Scientist: A glutamate on a target loop sits ringed by binder side chains at this site. The target is an (S)-ureidoglycine aminohydrolase cupin domain-containing protein from Pseudomonadota, and the minibinder has 89 residues.

The target sequence is MKVQKISRSVDTDLPEDRGTAGLPGTGRARVSGRQVVIPGSEAFDTGVFECTRGTYRRGVKEAEVMHFLAGAGTFAPDGEEAIEFGAGDALFFAANTEGLWDVRETMRKVYVIF

The starting binder is SLEREFGVQVLRVSYIIDGIETDVYRIRIPNSDPEKKKTAERLIERFRNYFLRNYGPKDSLELKLREDEGRYLVLTVVMKRVLTPEELQ

Predicted complex (target, then binder):
Amino acid sequence: MKVQKISRSVDTDLPEDRGTAGLPGTGRARVSGRQVVIPGSEAFDTGVFECTRGTYRRGVKEAEVMHFLAGAGTFAPDGEEAIEFGAGDALFFAANTEGLWDVRETMRKVYVIF
Amino acid sequence: SLEREFGVQVLRVSYIIDGIETDVYRIRIPNSDPEKKKTAERLIERFRNYFLRNYGPKDSLELKLREDEGRYLVLTVVMKRVLTPEELQ
């Protein structure tokens, strides 16, 4: 099927338990997701992602687009001021962006890593 | 299973479009695994050997390894097989 739909992406069940993340002493975020494989663009990682409260470092080397469906927190790029995020916001990451996530309320996003 | 054997999480999706069968694995190797790079190498070798045994000269294999948010190494395997007219009937 060339066009795929995730109905109610904000609260649909996310079956892929991706484990935990978090810095020592900062809490243990649980990560879950639902990946979408796009025919012809299989190397791109796209889907819906959920992360519970916690603090962790970003380690993705590729560029990324995030559209937040729910949640609240900050992303602090290394050497830059923290950026607040919440439902309805979008963040656009250049490749090789490193920084600190502080998720204060369980967040959910649609994402594209390319 | 690959998940039990390698201590990894596996997503597999398969589809047929325009006479080409595409089989995609997205494999998450925990960054906390002290042998994560060795695990990735073993998985790559496993898929290369599987491809050589089960696919032909018109078919393709793509492998991409990347880090995902400091939590995993992510191995993407894309295998494409050109189907014969008999297989399409």
């Amino acid at each position: 099927m060339k066009v795929q739909k995730i109905s109610r992406s904000v609260d649909t069940d996310l079956p892929e338990d991706r484990g935990t993340a978090g810095l020592p002493g900062t809490g243990r975020a649980r990560v879950s997701g639902r990946q979408v494989v796009i025919p012809g663009s299989e190397a791109f990682d796209t889907g819906v992602f959920e992360c519970t409260r916690g603090t962790y470092r970003r380690g993705v080397k590729e560029a990324e687009v995030m559209h937040f469906l729910a949640g609240a927190g900050t992303f602090a790029p290394d050497g830059e001021e923290a950026i607040e995020f919440g439902a309805g916001d979008a963040l656009f990451f250049a490749a090789n962006t490193e920084g600190l996530w502080d998720v204060r309320e369980t967040m959910r996003k649609v994402y594209v890593i390319f | 299973s690959l998940e039990r054997e390698f201590g990894v999480q596996v997503l597999r999706v398969s589809y047929i479009i325009d006479g080409i069968e595409t089989d995609v694995y997205r494999i998450r190797i925990p960054n906390s695994d002290p042998e994560k790079k060795k695990t990735a190498e073993r998985l790559i070798e496993r898929f290369r050997n599987y491809f050589l045994r089960n696919y032909g000269p018109k078919d393709s294999l793509e492998l991409k390894l990347r880090e995902d948010e400091g939590r995993y190494l992510v191995l993407t395997v894309v295998m494409k097989r050109v189907l014969t007219p008999e297989e399409l009937q």

Colleague: That glutamate is target E42, met by binder Y15, T22, V24, V78 and K80. Structures and outcomes alike are computed, not measured: every verdict on binding is a prediction from a modeled interface.

Scientist: What do Y15→Q, on the binder's first strand, and E69→S, in a loop, do together?

Colleague: The design ranks far lower, with no reliable pose. Y15 originally rests against target P39 and E42 and hydrogen-bonds to E42, while E69 touches target V60. Smaller side chains may forfeit that support, but neither change can be blamed alone.

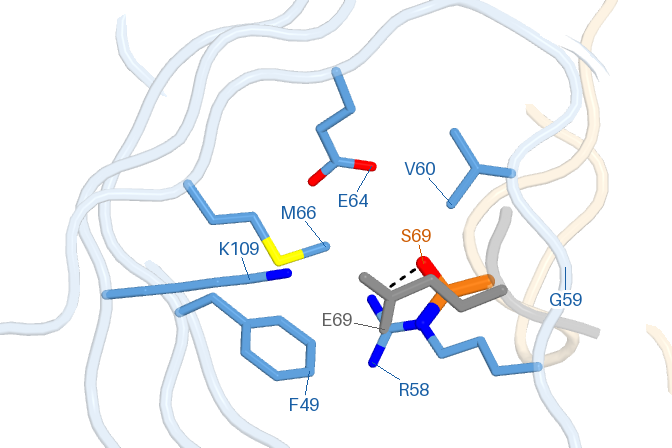
E69→S near target F49, V60 and E64, with the old side chain gray, the new one orange and target residues blue. Only one of the repeated predictions is pictured each time, with dashes for its possible hydrogen bonds; the text follows the consensus of the predictions, so the two can differ.

Scientist: And L11→F, also on the first strand?

Colleague: It is predicted to bind better and becomes the parent sequence. Leucine contacts target Q35, whereas the larger phenylalanine also reaches V37, plausibly covering more nonpolar surface.

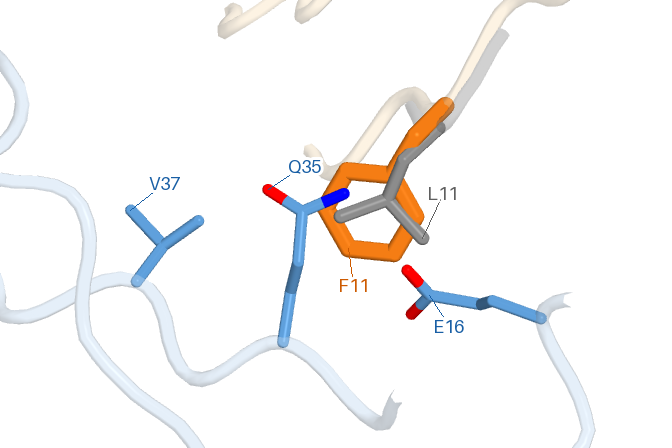
L11→F beside target E16, Q35 and V37.

Scientist: How about V78→K on the fourth strand?

Colleague: That is predicted to impair binding severely. Valine sits against target E42, and with lysine the binder cannot be placed with confidence. Opposite charges look attractive, but a long side chain may crowd a glutamate already paired with binder K80.

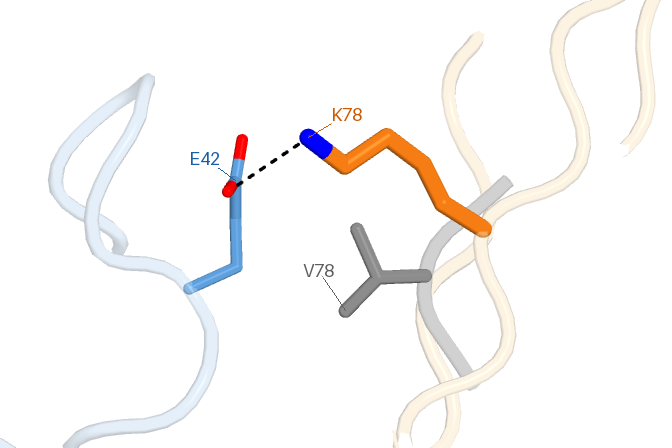
V78→K beside target E42.

Scientist: What happens with G70→A in the binder loop?

Colleague: The design ranks higher, and alanine is carried forward. Glycine grazes target G59, while alanine brushes the target stretch from R18 to A21. Binder R28 gains a salt bridge to target D45, and binder R71 leaves target V31. Such light contacts explain little, though alanine may stiffen the loop.

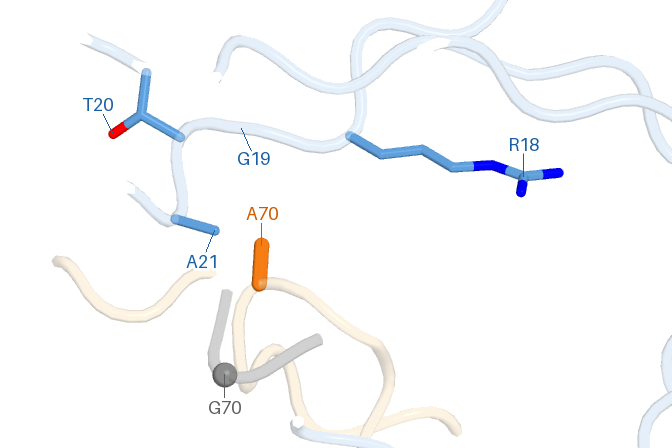
G70→A near target R18, G19, T20 and A21, with the old binder laid onto the new pose.

Scientist: Suppose R26→Y on the second strand comes with K64→H on the third?

Colleague: This pair is predicted to bind far worse. R26 hydrogen-bonds to target Q35 and the backbone of E42 and F44, and K64 to the target backbone at A43 and F114. The new design has no dependable pose. Rigid rings may be unable to reproduce those bonds, although the two effects cannot be separated.

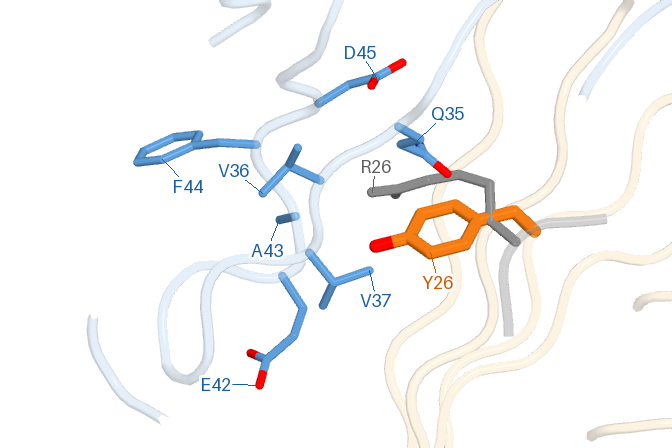
R26→Y among target Q35, E42, F44 and D45.

Scientist: What about R26→T alone?

Colleague: It ranks lower. Threonine keeps a hydrogen bond to target Q35 but loses the contact with D45 and the backbone bonds to E42 and F44. Position 26 seems to need reach, and perhaps positive charge.

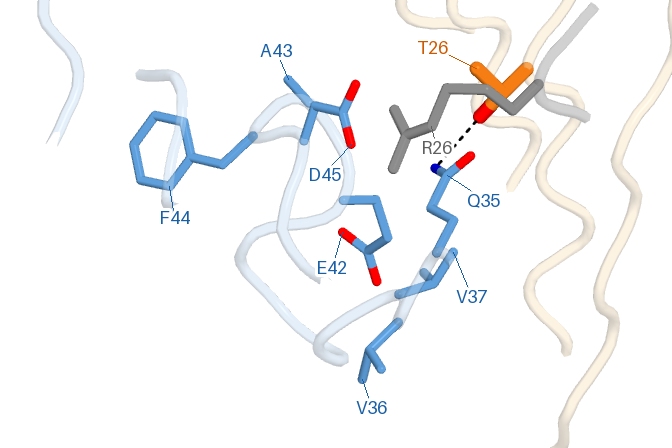
R26→T among target Q35, E42, F44 and D45.

Scientist: How does D68→V fare on the third strand?

Colleague: It is predicted to impair binding. Both residues only skim target G59 and V60, so direct contacts do not explain it. Binder R28 and R66 each lose an interaction with target D45, suggesting an indirect shift.

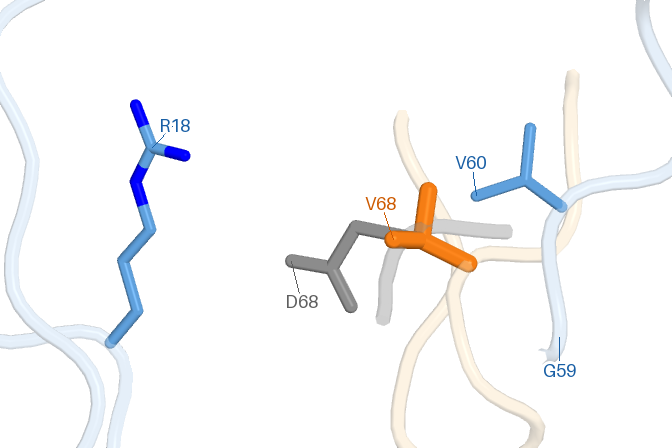
D68→V near target R18, G59 and V60.

Scientist: And K80→F on the fourth strand?

Colleague: That design ranks far lower. Lysine forms a salt bridge with target E42, which the uncharged ring hardly reaches. Binder Y15 also comes away from that glutamate, and binder F11 from target Q35 and V37, so the charge pair may hold this whole side in position.

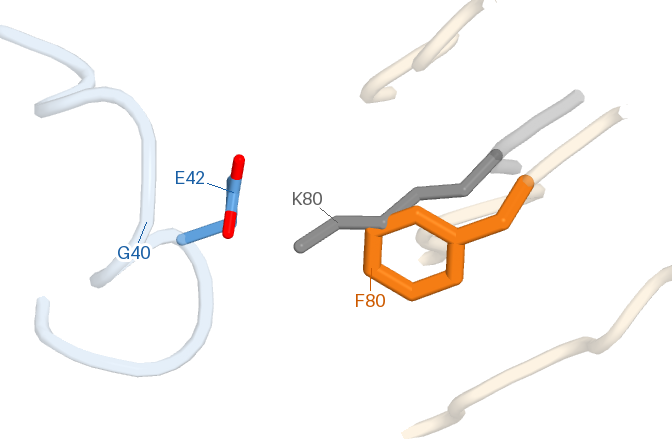
K80→F beside target G40 and E42.

Scientist: What comes of R66→K on the third strand with E69→Q?

Colleague: Together they are predicted to bind worse. Lysine trades arginine's salt bridge to target D45 and contact with I113 for backbone hydrogen bonds to A43 and F114. Glutamine bonds to target E98 but abandons F49, Y56 and V60, which E69 lies against in the parent sequence. Either loss could outweigh the new bonds.

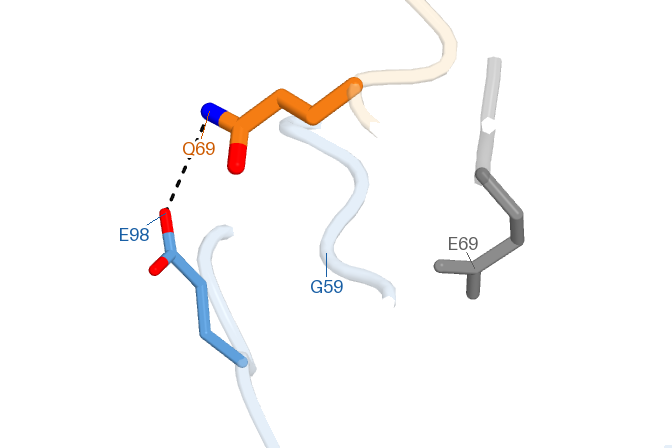
E69→Q near target G59 and E98, with the old binder laid onto the new pose.

Scientist: What does Y72→N do on the fourth strand?

Colleague: It is predicted to improve binding and joins the parent sequence. Tyrosine leans on target R18 and G19, whereas asparagine hydrogen-bonds to the R18 backbone. A small amide may suit that accessible backbone better, even though binder R28 loses its bridge to target D45.

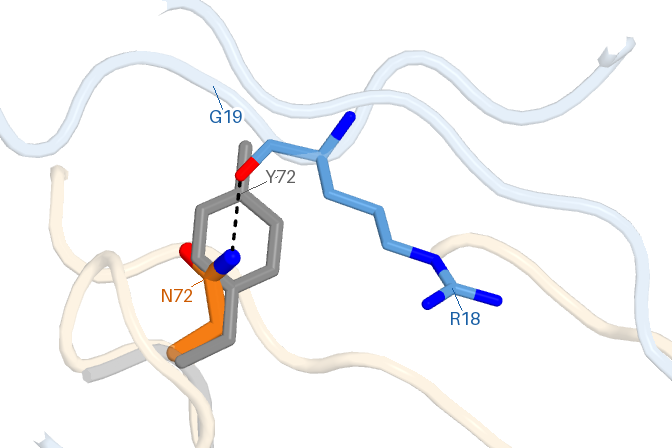
Y72→N beside target R18 and G19.

Scientist: And K64→Y by itself?

Colleague: The ranking is about the same. Tyrosine gives up the backbone bonds to target A43 and F114 and rests against A43 instead. New salt bridges, from binder E67 and E69 to target K61 and K109 respectively, may compensate. The parent sequence keeps lysine.

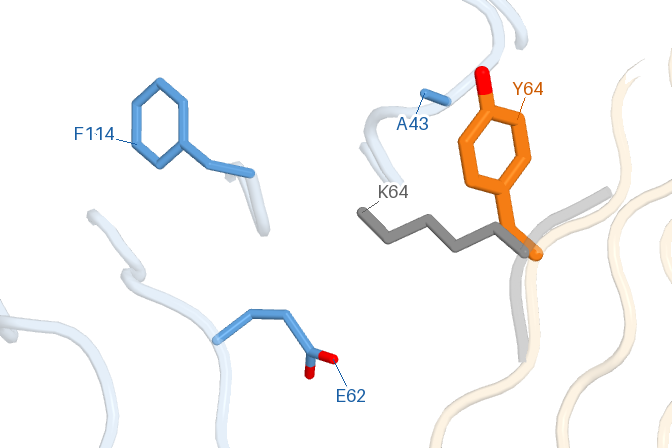
K64→Y near target A43, E62 and F114.

Scientist: What if F11→L restores the leucine?

Colleague: Predicted binding is essentially unchanged, and F11 stays. The contact with target V37 goes, while binder R28 gains a salt bridge to target E16. Phenylalanine's earlier advantage apparently depends on the surrounding sequence.

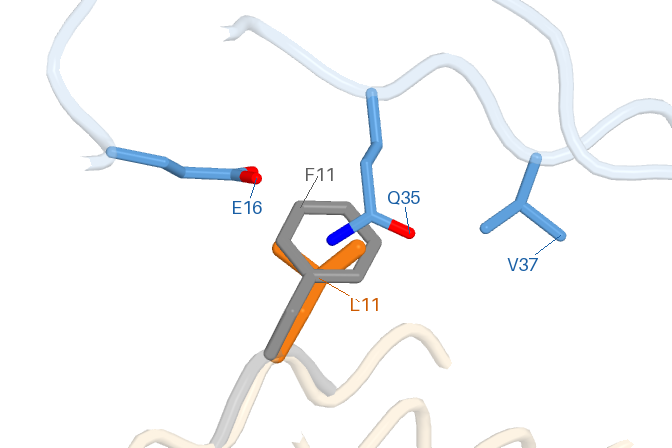
F11→L beside target E16, Q35 and V37.

Scientist: How about R4→E in the first helix?

Colleague: It ranks about level and is not kept. Neither residue makes lasting contact with the target, which probably explains why reversing the charge matters so little.

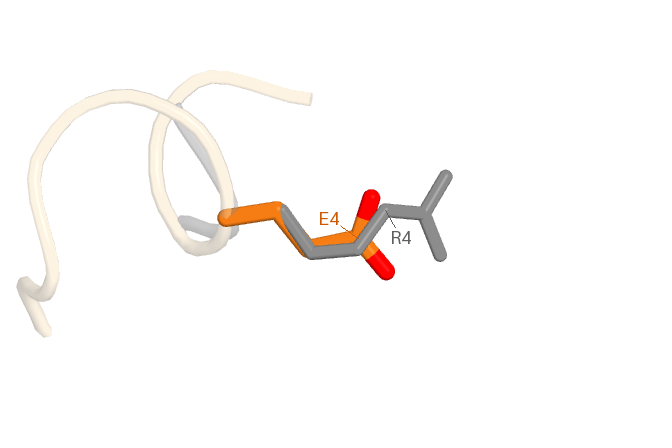
R4→E, with no target residue close enough to be drawn.

Scientist: What about T22→R with V24→F, both on the second strand?

Colleague: The combination ranks lower. Phenylalanine touches target V37 and E42, as valine does. Arginine turns threonine's contact with E42 into a salt bridge, but binder K80 loses its own. Competition for the glutamate or the ring's bulk could be responsible.

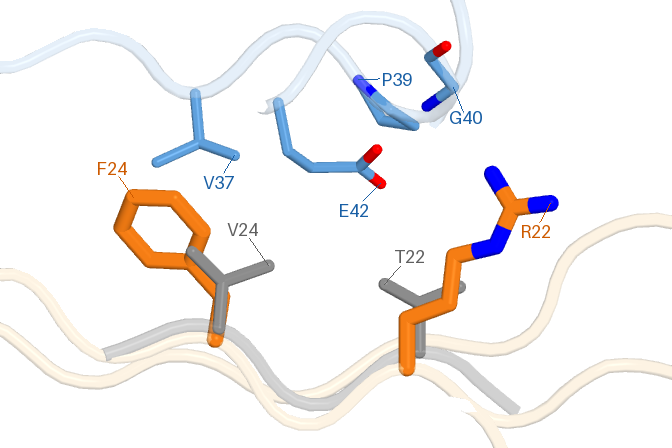
V24→F and T22→R near target V37, P39, G40 and E42.

Scientist: And F11→H?

Colleague: It is predicted to bind about as well, so phenylalanine remains. Histidine holds on to target Q35 without reaching V37, again suggesting that the extra contact is dispensable in this parent sequence.

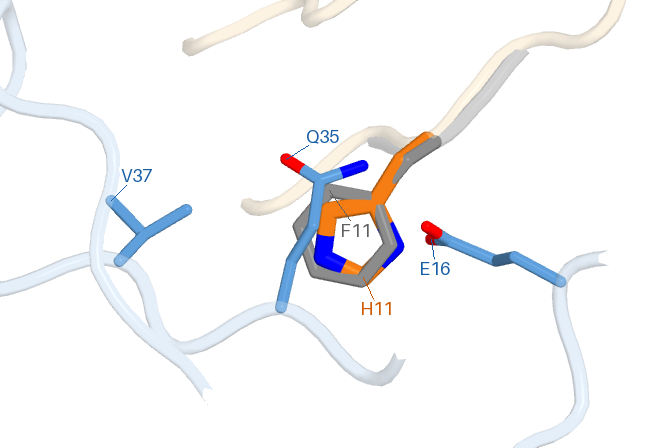
F11→H beside target E16, Q35 and V37.

Scientist: How does R26→K do alongside E62→L on the binder's third strand?

Colleague: The design ranks higher, and both changes are carried forward. Lysine loses arginine's hydrogen bond to target Q35, but touches V37, bonds to the backbone of both E42 and F44, and forms a salt bridge with D45. Leucine settles against target A43, which the binder's glutamate only grazes. A better-placed charge or the added nonpolar contact could account for the gain, and neither is isolated.

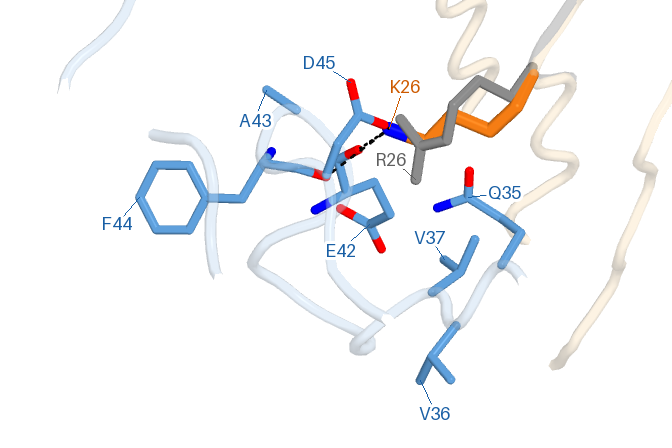
R26→K among target Q35, V37, E42, F44 and D45.

Scientist: What follows from R71→G on the fourth strand?

Colleague: The ranking hardly moves, and arginine stays. Glycine removes a positive charge near target K61 and makes no steady contact, while binder E69 loses touch with target R58. Reduced repulsion and lost packing may cancel.

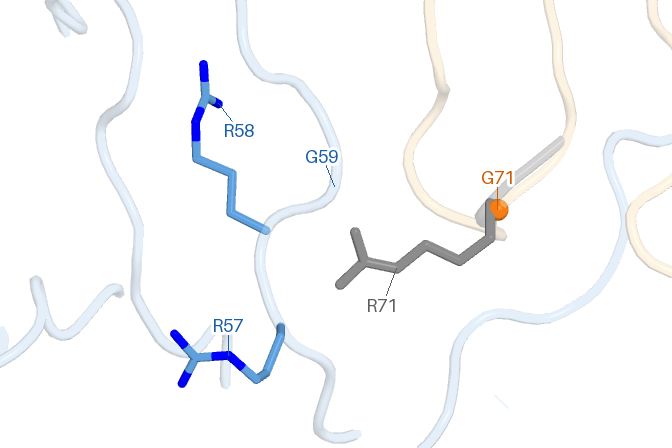
R71→G near target R57, R58 and G59.

Scientist: And K26→N with E69→V?

Colleague: They are predicted to impair binding. Asparagine loses the salt bridge to target D45 and the backbone bonds, echoing threonine's apparent lack of reach. Valine retains target F49 and Y56 but drops R58, V60 and the hydrogen bond to the G59 backbone. Both changes may contribute.

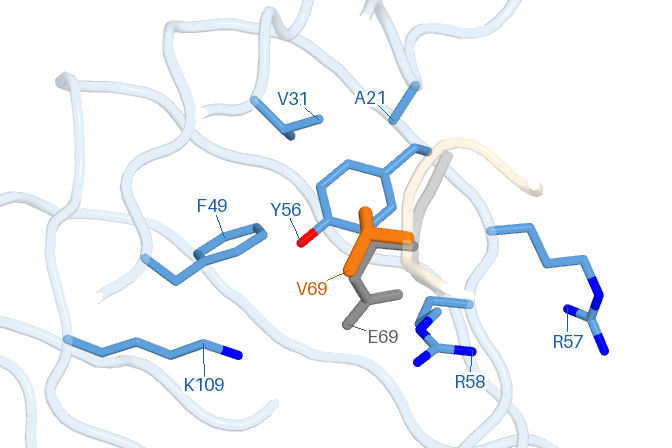
E69→V near target F49, Y56, R58 and K109.

Scientist: What about E69→N with N72→L?

Colleague: This design ranks far lower. Neither new residue keeps a steady hold on the target, so E69's packing and N72's bond to the target R18 backbone both vanish. Binder L62 and K64 also lose their packing against target A43. That flank seems to loosen, though the cause could be either change.

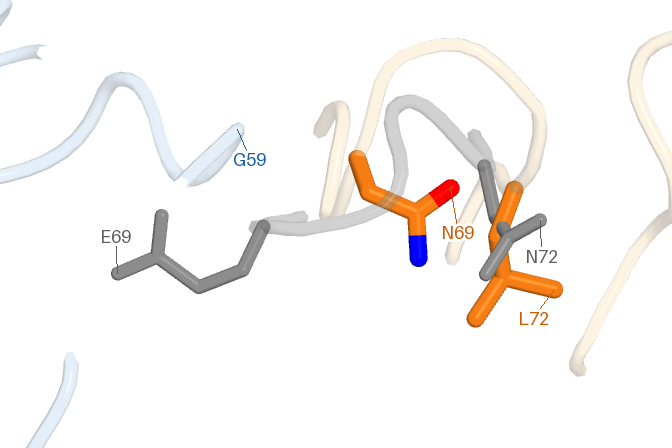
E69→N and N72→L near target G59, with the old binder laid onto the new pose.

Scientist: Which design ranks highest overall?

Colleague: The one carrying L11→F, R26→K, E62→L, G70→A and Y72→N. It is predicted to bind far better than the start, with a confidently modeled interface.

Its sequence is SLEREFGVQVFRVSYIIDGIETDVYKIRIPNSDPEKKKTAERLIERFRNYFLRNYGPKDSLLLKLREDEARNLVLTVVMKRVLTPEELQ

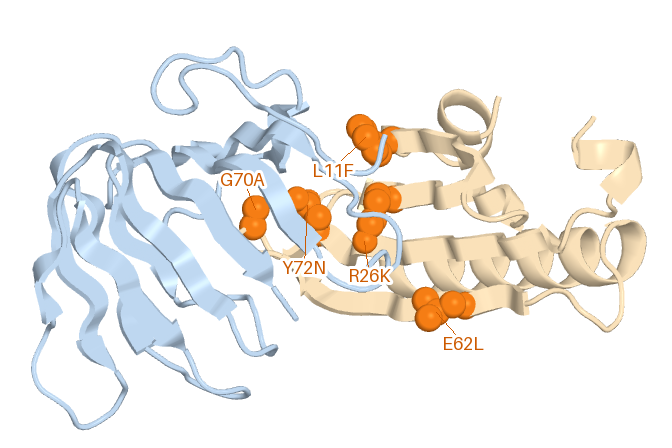
The final complex, with the target pale blue, the binder pale orange and side chains that differ from the start as orange spheres.

Scientist: So what does this target want from a binder?

Colleague: The predictions favor long, positive side chains at its acidic residues: binder K80 at target E42, and binder K26 and R66 at target D45. Around E42, they favor the binder's compact V24 and V78 alongside Y15. Binder L62 supplies nonpolar contact with target A43, although its benefit appears only together with K26.

On the other flank, they favor alanine at binder position 70 and asparagine at 72, which bonds to the target backbone. Binder E69 lies against target F49, Y56 and V60, and every design replacing it ranks lower, though always with a second change. Binder positions 4, 11, 64 and 71 allow some variation.

The predictions argue against short residues at binder position 26, valine at 68, removing the charge at 80, and crowding target E42 with extra bulk or positive charge.